# Shaping a minibinder against an ABC transporter domain-containing protein

A phenylalanine sits in a loop of the target, an ABC transporter domain-containing protein, with a pair of valines on one side and a glycine on the other. The sequence used here may represent a single domain of the protein.

Target sequence: MRLRRHRRGPRSVRRSSARSCARHRGRNGVGKSTLMKALAGQLPLTSGDIEWKGQALGDRPLHARLGLGIAFAPQENVVFGELTVADNLWLHLDDRKAERYEEVFQHFPLLQRRLAQRAGSLSGGERKLLSFARTMGLQARLSMLDEPTEGVQPENIDRMAAMVNRRKAAGDSFIIVEQNLEFVAAFADSVLVLDHGEVVLQGSFAALGRERIEQHMVV

The starting design was a helical minibinder of 68 residues: MSEEELKKLIFYREIVLLPIEQLEARAEGNPELQEFIAEQKQIFKEHPNSFDVLEQNVKLMIEMKKKV

This is the structural model for those sequences.
């Protein structure tokens, strides 16, 4: 997916297939959330367009984008608390084939052990993990994740990074908004650093280096 | 509407529409299922901002999906 700098008036965002990670920074950083929502189809575009594999996304709702291979996990722990963990995991699937989540359960055996448990009884970090796992079960070509590690225990953050890297090796792409540099460093090919809605740094992670990226994060 | 409330509402609406589409694919020749689907769609239109209503609809659709 290719991103363009902000402009007034009509414009197009050219298609992209790059494996990338978006980096968020700033206390009033509404710009990243607005961009993520527009990419996910949660907000209408005010200008420009978004393409994925040669198809414009700008007028498609989120559920139609799943048919194009695009998945979204919002920052909020959006699970159905009155439903079981299993119901939440298979909600979006036509059948309940166990192989859909085999890799997920290898990385997160807690979820497998609690399949019959009500999702509302999970901790905030465990609900984040359930949301992440559900997104992985979509097996989307592009997964967009909004601060997936917030409130998650460090052991599970490491397992999330391992799963992201496994999916990248299989050819899938990610856009991840994060403030946790250790997590981002584990998988990021490229970064965008936003400050008050403006891009203040962008490029490949390797070319920029961790120290330079971290300096923009501390300020 | 707050940004947080908007995110939750949009996500809930999108998640609920997936089971409806799956049920529609199974609804040919089943007028009871067709009527159920039409009722759920109307409820989404009438109550776009109620998480409790949306969650109850998801429960009903999952139960219906298990039957068909």
């Amino acid at each position: 997916m290719r991103l363009r700098r902000h402009r007034r008036g009509p414009r197009s965002v050219r298609r992209s297939s790059a494996r990338s990670c978006a980096r968020h920074r700033g206390r009033n950083g509404v710009g990243k959330s607005t961009l993520m929502k527009a990419l996910a189809g949660q907000l209408p575009l005010t200008s420009g367009d978004i393409e994925w594999k040669g198809q414009a996304l700008g007028d498609r709702p989120l559920h139609a984008r799943l048919g194009l291979g695009i998945a979204f996990a919002p920052q909020e722990n959006v699970v159905f608390g009155e439903l079981t963990v299993a119901d939440n995991l298979w909600l979006h699937l036509d059948d309940r084939k166990a192989e859909r989540y085999e890799e997920v359960f290898q990385h997160f055996p807690l979820l497998q052990r609690r399949l019959a448990q009500r999702a509302g009884s999970l901790s905030g970090g465990e609900r984040k993990l359930l949301s992440f796992a559900r997104t992985m079960g979509l097996q989307a070509r592009l997964s967009m994740l909004d601060e997936p590690t917030e409130g998650v225990q460090p052991e599970n953050i490491d397992r999330m990074a391992a799963m992201v890297n496994r999916r990248k090796a299989a050819g899938d792409s990610f856009i991840i908004v994060e403030q946790n540099l250790e997590f981002v460093a584990a998988f990021a090919d490229s970064v965008l650093v936003l400050d008050h809605g403006e891009v203040v740094l962008q490029g490949s992670f390797a070319a920029l280096g961790r120290e330079r990226i971290e300096q923009h994060m501390v300020v | 509407m707050s940004e947080e409330e908007l995110k939750k509402l949009i996500f809930y609406r999108e998640i609920v529409l997936l089971p409806i589409e799956q049920l529609e694919a199974r609804a040919e020749g089943n007028p009871e299922l067709q009527e159920f689907i039409a009722e759920q769609k109307q409820i989404f239109k009438e109550h776009p901002n109620s998480f409790d209503v949306l969650e109850q609809n998801v429960k009903l659709m999952i139960e219906m999906k298990k039957k068909v």

All structures and binding outcomes below are predictions from a modelled interface, not measurements. Each variant was made from the working design, the best found up to that point, and compared with it.

## The surfaces of helices 1 and 3

Variant 1 carried K65H in binder helix 3 and ranked worse than the starting design. Neither protein could be placed reliably on the target, so the effect of exchanging a flexible, positive lysine for a shorter ring could not be traced to any contact.

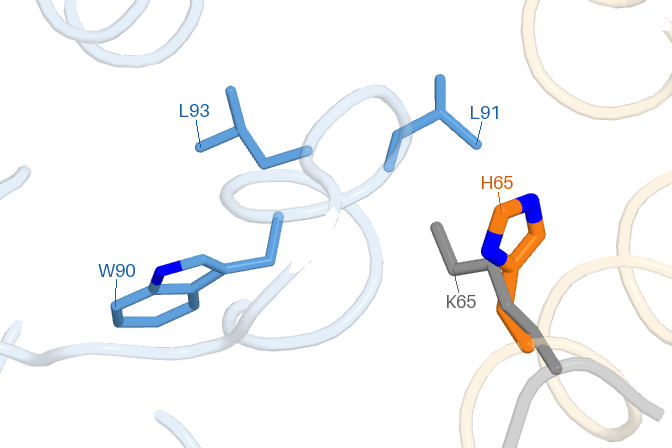
Binder mutation K65H, with the old side chain in gray, the new one in orange and target residues W90, L91 and L93 in blue. The close-ups each come from a single predicted structure, whose polar contacts are dashed; the text goes by what most predictions agree on, which may be fewer bonds.

Variant 2 combined E14F and Q22S in helix 1 with K66N in helix 3, and predicted binding was weaker. The mutations removed charges, added an aromatic ring and shortened a polar side chain. With the binder's placement still uncertain, none could be singled out.

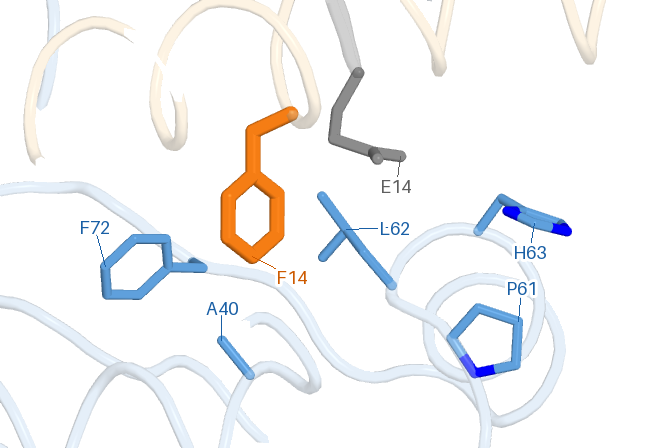
Binder mutation E14F with target residues P61, L62, H63 and F72.

E14W, the only mutation in variant 3, also ranked worse. A large indole in place of glutamate did not settle the binder onto the target, and the starting sequence remained the working design.

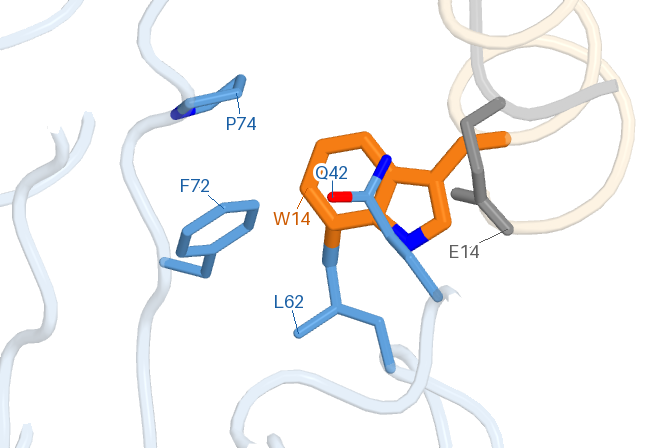
Binder mutation E14W with target residues Q42, L62, F72 and P74, the old binder being laid onto the new pose.

Variant 4 brought together K7E and E21K in helix 1 and M61L in helix 3, and it ranked far better. The binder now adopted a credible position. Its E7 lay against target K37 and P74 and hydrogen-bonded to the backbone of target Q75, although it also approached the like charge of target D146. Binder K21 only grazed target H63, and binder L61 made no lasting contact.

Reversing the charge at position 7 may have suited the nearby target lysine, but the mutations were not tested separately. All three were carried forward.

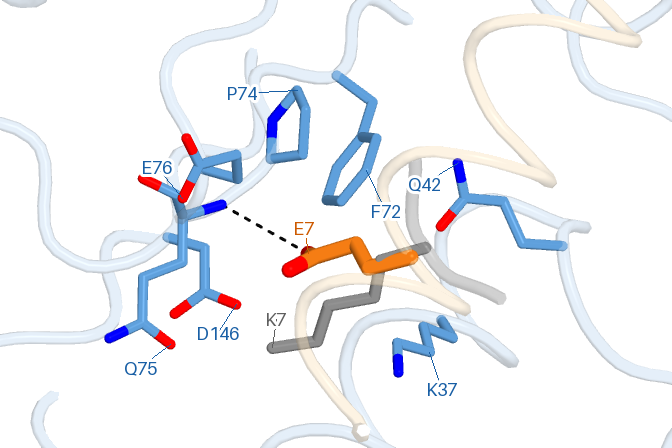
Binder mutation K7E with target residues K37, P74, Q75 and D146.

## Around target F80 and L62

Predicted binding was weaker for variant 5, Y12F in helix 1. Both rings rested against target V78 and F80, so the local contacts did not explain why the hydroxyl mattered. Among several changes elsewhere, binder K59 lost its salt bridge to target E82, while binder E7 gained one to target K37. Tyrosine was retained.

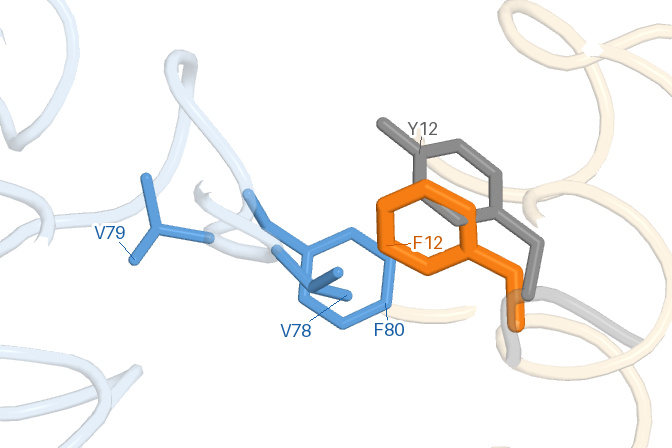
Binder mutation Y12F with target residues V78, V79 and F80.

Variant 6 introduced E14F alone and ranked far worse. The glutamate had touched target L62 and formed hydrogen bonds with its backbone and with target H63. Phenylalanine lay against target L62 and L66 but could make neither bond. Contact between a ring and leucines is usually favorable, yet here it apparently could not repay the loss of the polar interactions.

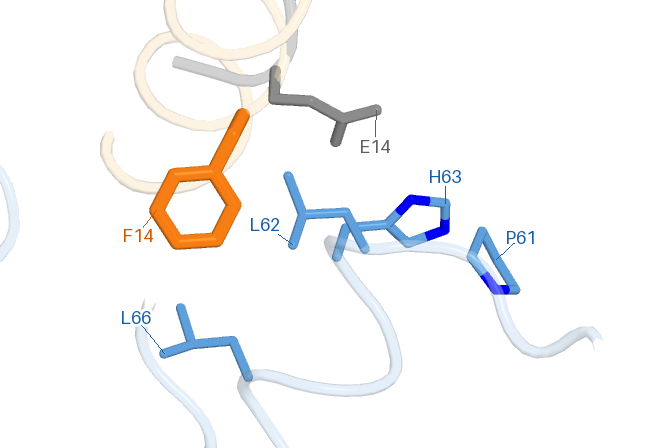
Binder mutation E14F with target residues P61, L62, H63 and L66.

In variant 7, E3D and E7N in helix 1 accompanied E55L in helix 3, giving weaker predicted binding. Shortening binder residue 3 removed its contact with target S33. Binder N7 stayed against target K37 and made a backbone hydrogen bond with target Q42, but no longer engaged target P74 or Q75. Binder L55 kept the contact with target F80 and extended to target E82 and L83. Losses near the start of helix 1 may have outweighed this broader packing, though the effects could not be separated.

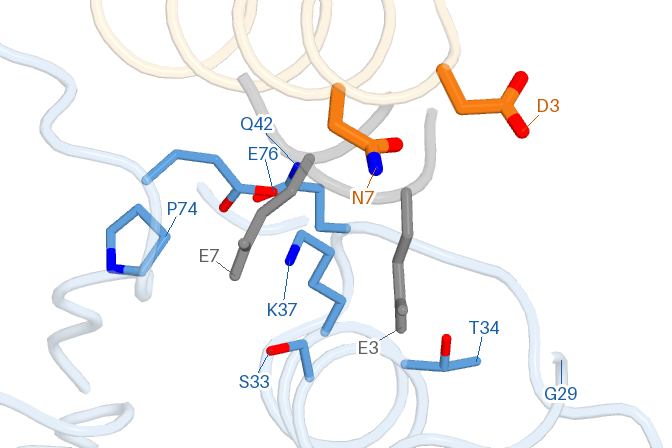
Binder mutations E7N and E3D with target residues S33, K37, Q42 and P74.

Variant 8, E55S, ranked far worse. Whereas glutamate had reached target F80, the small serine merely brushed target E82. The salt bridge from binder K59 to target E82 also disappeared, as did the contact between binder I10 and target Q42. The methylene groups of glutamate can pack against an aromatic ring, so the loss of reach was a plausible cause.

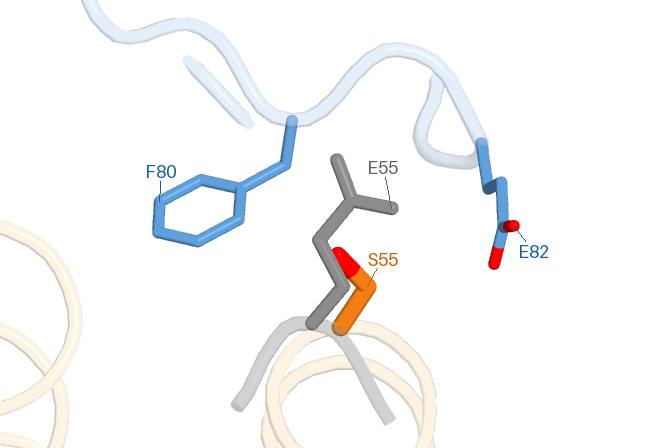
Binder mutation E55S with target residues F80 and E82.

With E14Y in helix 1 and E55V and K59S in helix 3, variant 9 had far weaker predicted binding. In the working design, these positions had engaged target L62 and H63, target F80, and target E82 and L83, respectively. The variant could no longer be positioned with confidence, leaving no new contacts to interpret. Disturbing both helices at once may have removed too much support.

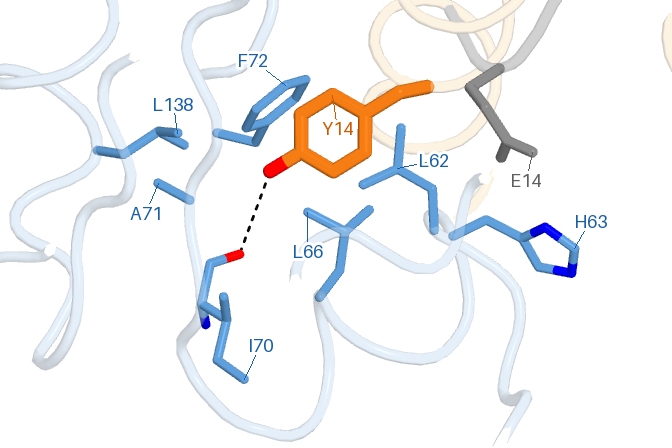
Binder mutation E14Y with target residues L62, H63, L66 and F72.

## Helix 1 and the loop at target L91 and H92

Variant 10 placed I15N in the middle of helix 1 and ranked better. Isoleucine had nestled against target F80, L91 and H92. Asparagine preserved the contacts with target F80 and L91 while forming a hydrogen bond to target H92, which suggested that an amide suited this boundary between nonpolar and polar side chains.

The whole binder also shifted. Its F11 reached target F80, its K8 met target N77 and its E14 formed a salt bridge with target R65, while its E7 moved away from target K37, P74 and D146. Some of the gain may have come from this repositioning. I15N joined the working design.

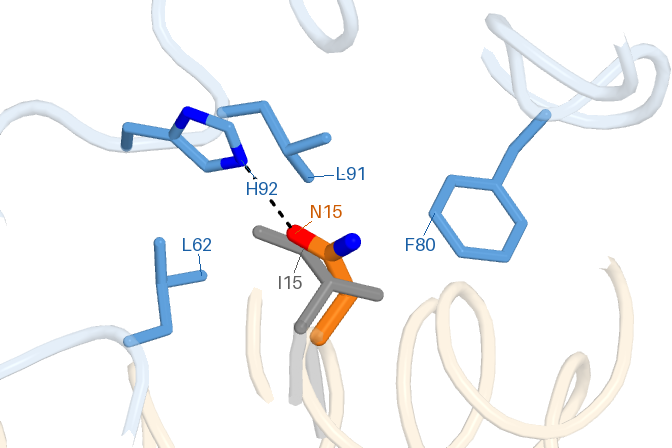
Binder mutation I15N with target residues L62, F80, L91 and H92.

P19H, one turn farther along helix 1, gave variant 11 stronger predicted binding. Proline had made no persistent contact, whereas histidine hydrogen-bonded to the backbone of target L91. Binder F11 gained contacts with target L91 and R134, although binder K8, Q22 and I62 lost theirs with target N77, H92 and D87, respectively. Because proline lacks the amide hydrogen needed for regular helical bonding, its removal may have helped alongside the new bond. The mutation was kept.

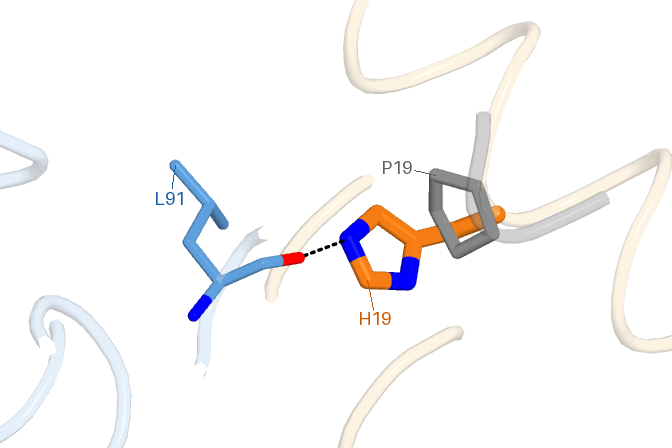
Binder mutation P19H with target residue L91.

Variant 12 combined F11L and H19L in helix 1 with E55Y in helix 3, and it ranked worse. Binder L11 touched target P74 and V78 but missed target F80, L91 and R134. Binder L19 lost the hydrogen bond to target L91, and the salt bridge between binder R26 and target D94 broke. Binder Y55 reproduced the contacts that glutamate now made, lying against target F80 and E82 and bonding to the backbone of target G81 and E82. The helix 1 mutations were therefore the likelier causes.

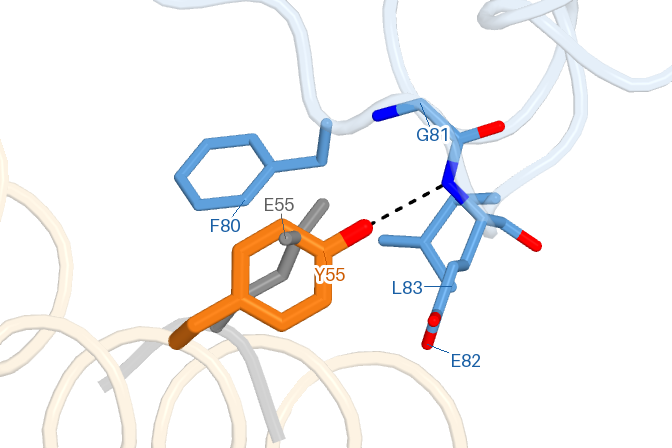
Binder mutation E55Y with target residues F80, G81, E82 and L83.

Variant 13 contained F11L by itself, and predicted binding was again weaker. Phenylalanine had spanned target V78, F80, L91 and R134, while leucine reached only target P74 and V78. No other contacts changed, so hydrophobicity alone seemed insufficient: the broad, flat ring probably bridged the site in a way that a branched chain could not. The working design kept F11.

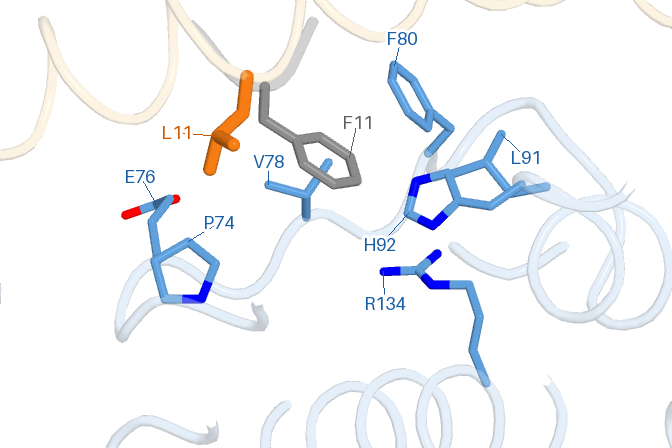
Binder mutation F11L with target residues P74, V78, F80, L91 and R134.

## The binder's acidic side chains

Variant 14, with E4N and E7Y in helix 1 and E55Q in helix 3, ranked about the same. Binder E4 and E7 had both lain near the negative charge of target E76. Their neutral replacements touched that residue, and the tyrosine also reached target K37 and L43. Binder Q55 preserved the packing and hydrogen bonds of glutamate. Relieving the apparent repulsion thus brought no net benefit in this combination, and the mutations were not adopted.

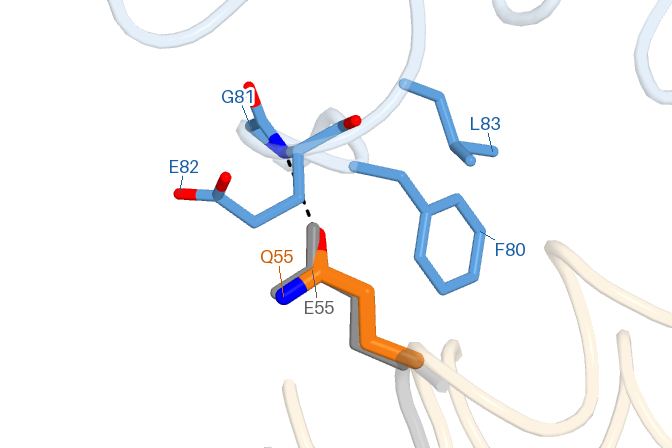
Binder mutation E55Q with target residues F80, G81, E82 and L83.

The helix 1 mutations E4L, E14Q and L18M together weakened predicted binding in variant 15. Binder L4 only skimmed target Q75 and E76. Binder Q14 remained against target L62 but, being neutral, lost the salt bridge to target R65. Binder M18 kept leucine's contacts with target H63 and H92 while giving up target L62 and L66, and binder F11 parted from target R134. Either the lost charge pair or the reduced nonpolar packing could have contributed.

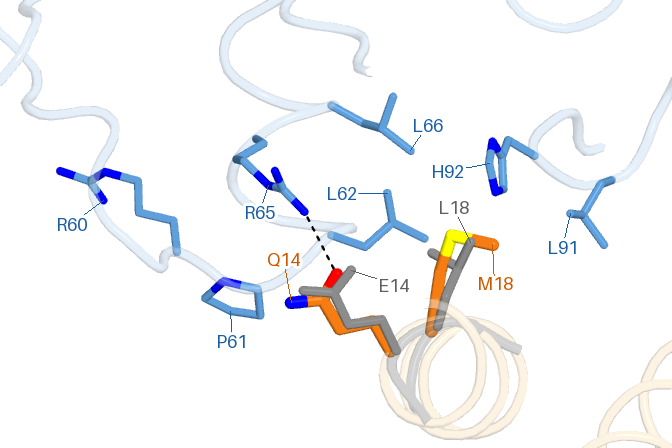
Binder mutations L18M and E14Q with target residues L62, R65, L66 and H92.

Variant 16 carried E3Y near the start of helix 1 and left predicted binding essentially unchanged. A hydrogen bond to the backbone of target K32 gave way to contact between the ring and target V30. The interactions may have been of similar value, or this end of the helix may have contributed little. Glutamate stayed.

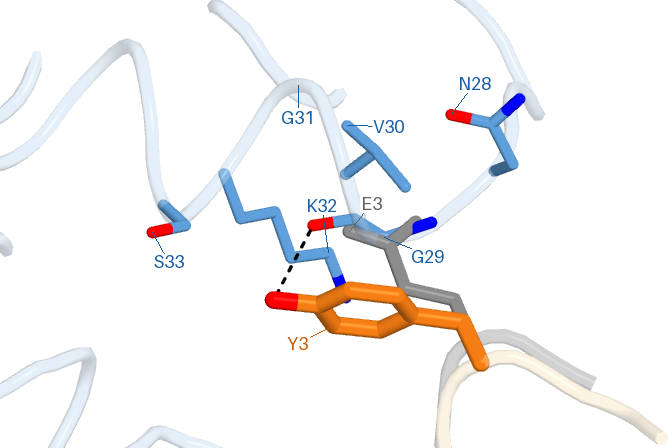
Binder mutation E3Y with target residues V30, G31, K32 and S33.

Variant 17, E55H in helix 3, ranked roughly level with the working design. Histidine maintained the packing against target F80 and E82 and the bonds to the backbone of target G81 and E82, and it added target L83. Elsewhere, binder E7 gained bonds to the backbone of target Q75 and E76 but approached target D146, while binder E14, L18 and K21 lost their interactions with target R65, L62 and H63, respectively. Gains and losses may have cancelled. The mutation was not kept, but it suggested that position 55 did not require a negative charge.

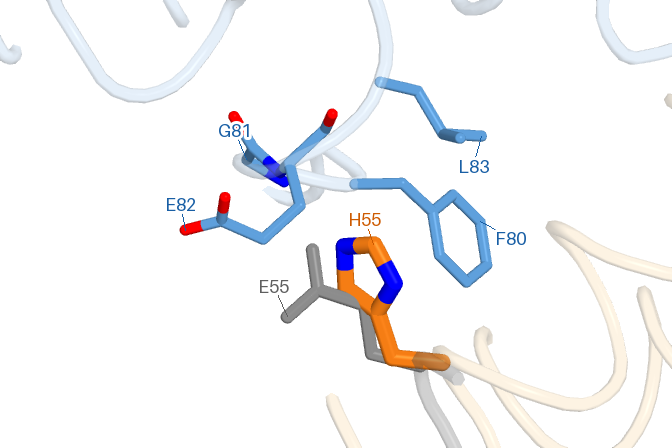
Binder mutation E55H with target residues F80, G81, E82 and L83.

## The interface as a whole

The best design overall was variant 11, which carried K7E, I15N, P19H, E21K and M61L. It ranked far better than the starting design, and its interface was modelled with confidence.

Final sequence: MSEEELEKLIFYRENVLLHIKQLEARAEGNPELQEFIAEQKQIFKEHPNSFDVLEQNVKLLIEMKKKV

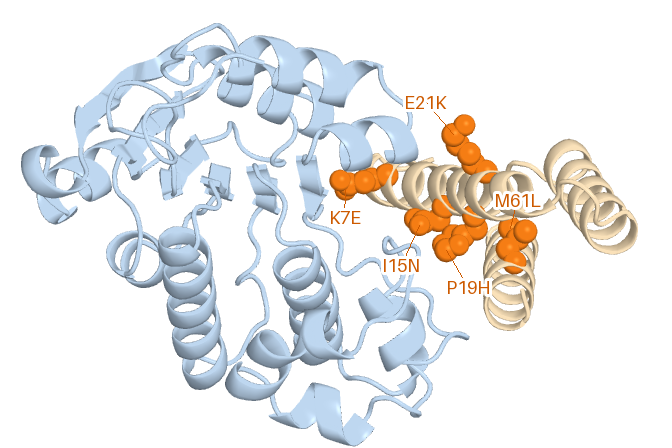
The final complex, with the target in pale blue, the binder in pale orange and the side chains that differ from the start as orange spheres.

The predictions favored a binder that surrounded target F80, using F11, Y12 and N15 from helix 1 and E55 and V58 from helix 3. Binder position 11 did better with an aromatic ring than with leucine, and position 12 with tyrosine than with phenylalanine. Position 55 appeared to need enough length to reach target F80, with histidine tolerated alone and glutamine in combination. Facing target L91 and H92, the preference was for hydrogen-bonding side chains, namely asparagine at binder position 15 and histidine at 19.

Against the target helix bearing L62 and R65, the predictions favored glutamate at binder position 14 and, less certainly, leucine at 18. Binder E7, K21 and L61 were supported only as a group, while positions 3, 4 and 7 showed some latitude in the final design. The changes to avoid, by these predictions, were an aromatic residue at binder position 14, a side chain as short as serine at 55, loss of the ring at 11 or the hydroxyl at 12, and a return to isoleucine at 15 or proline at 19.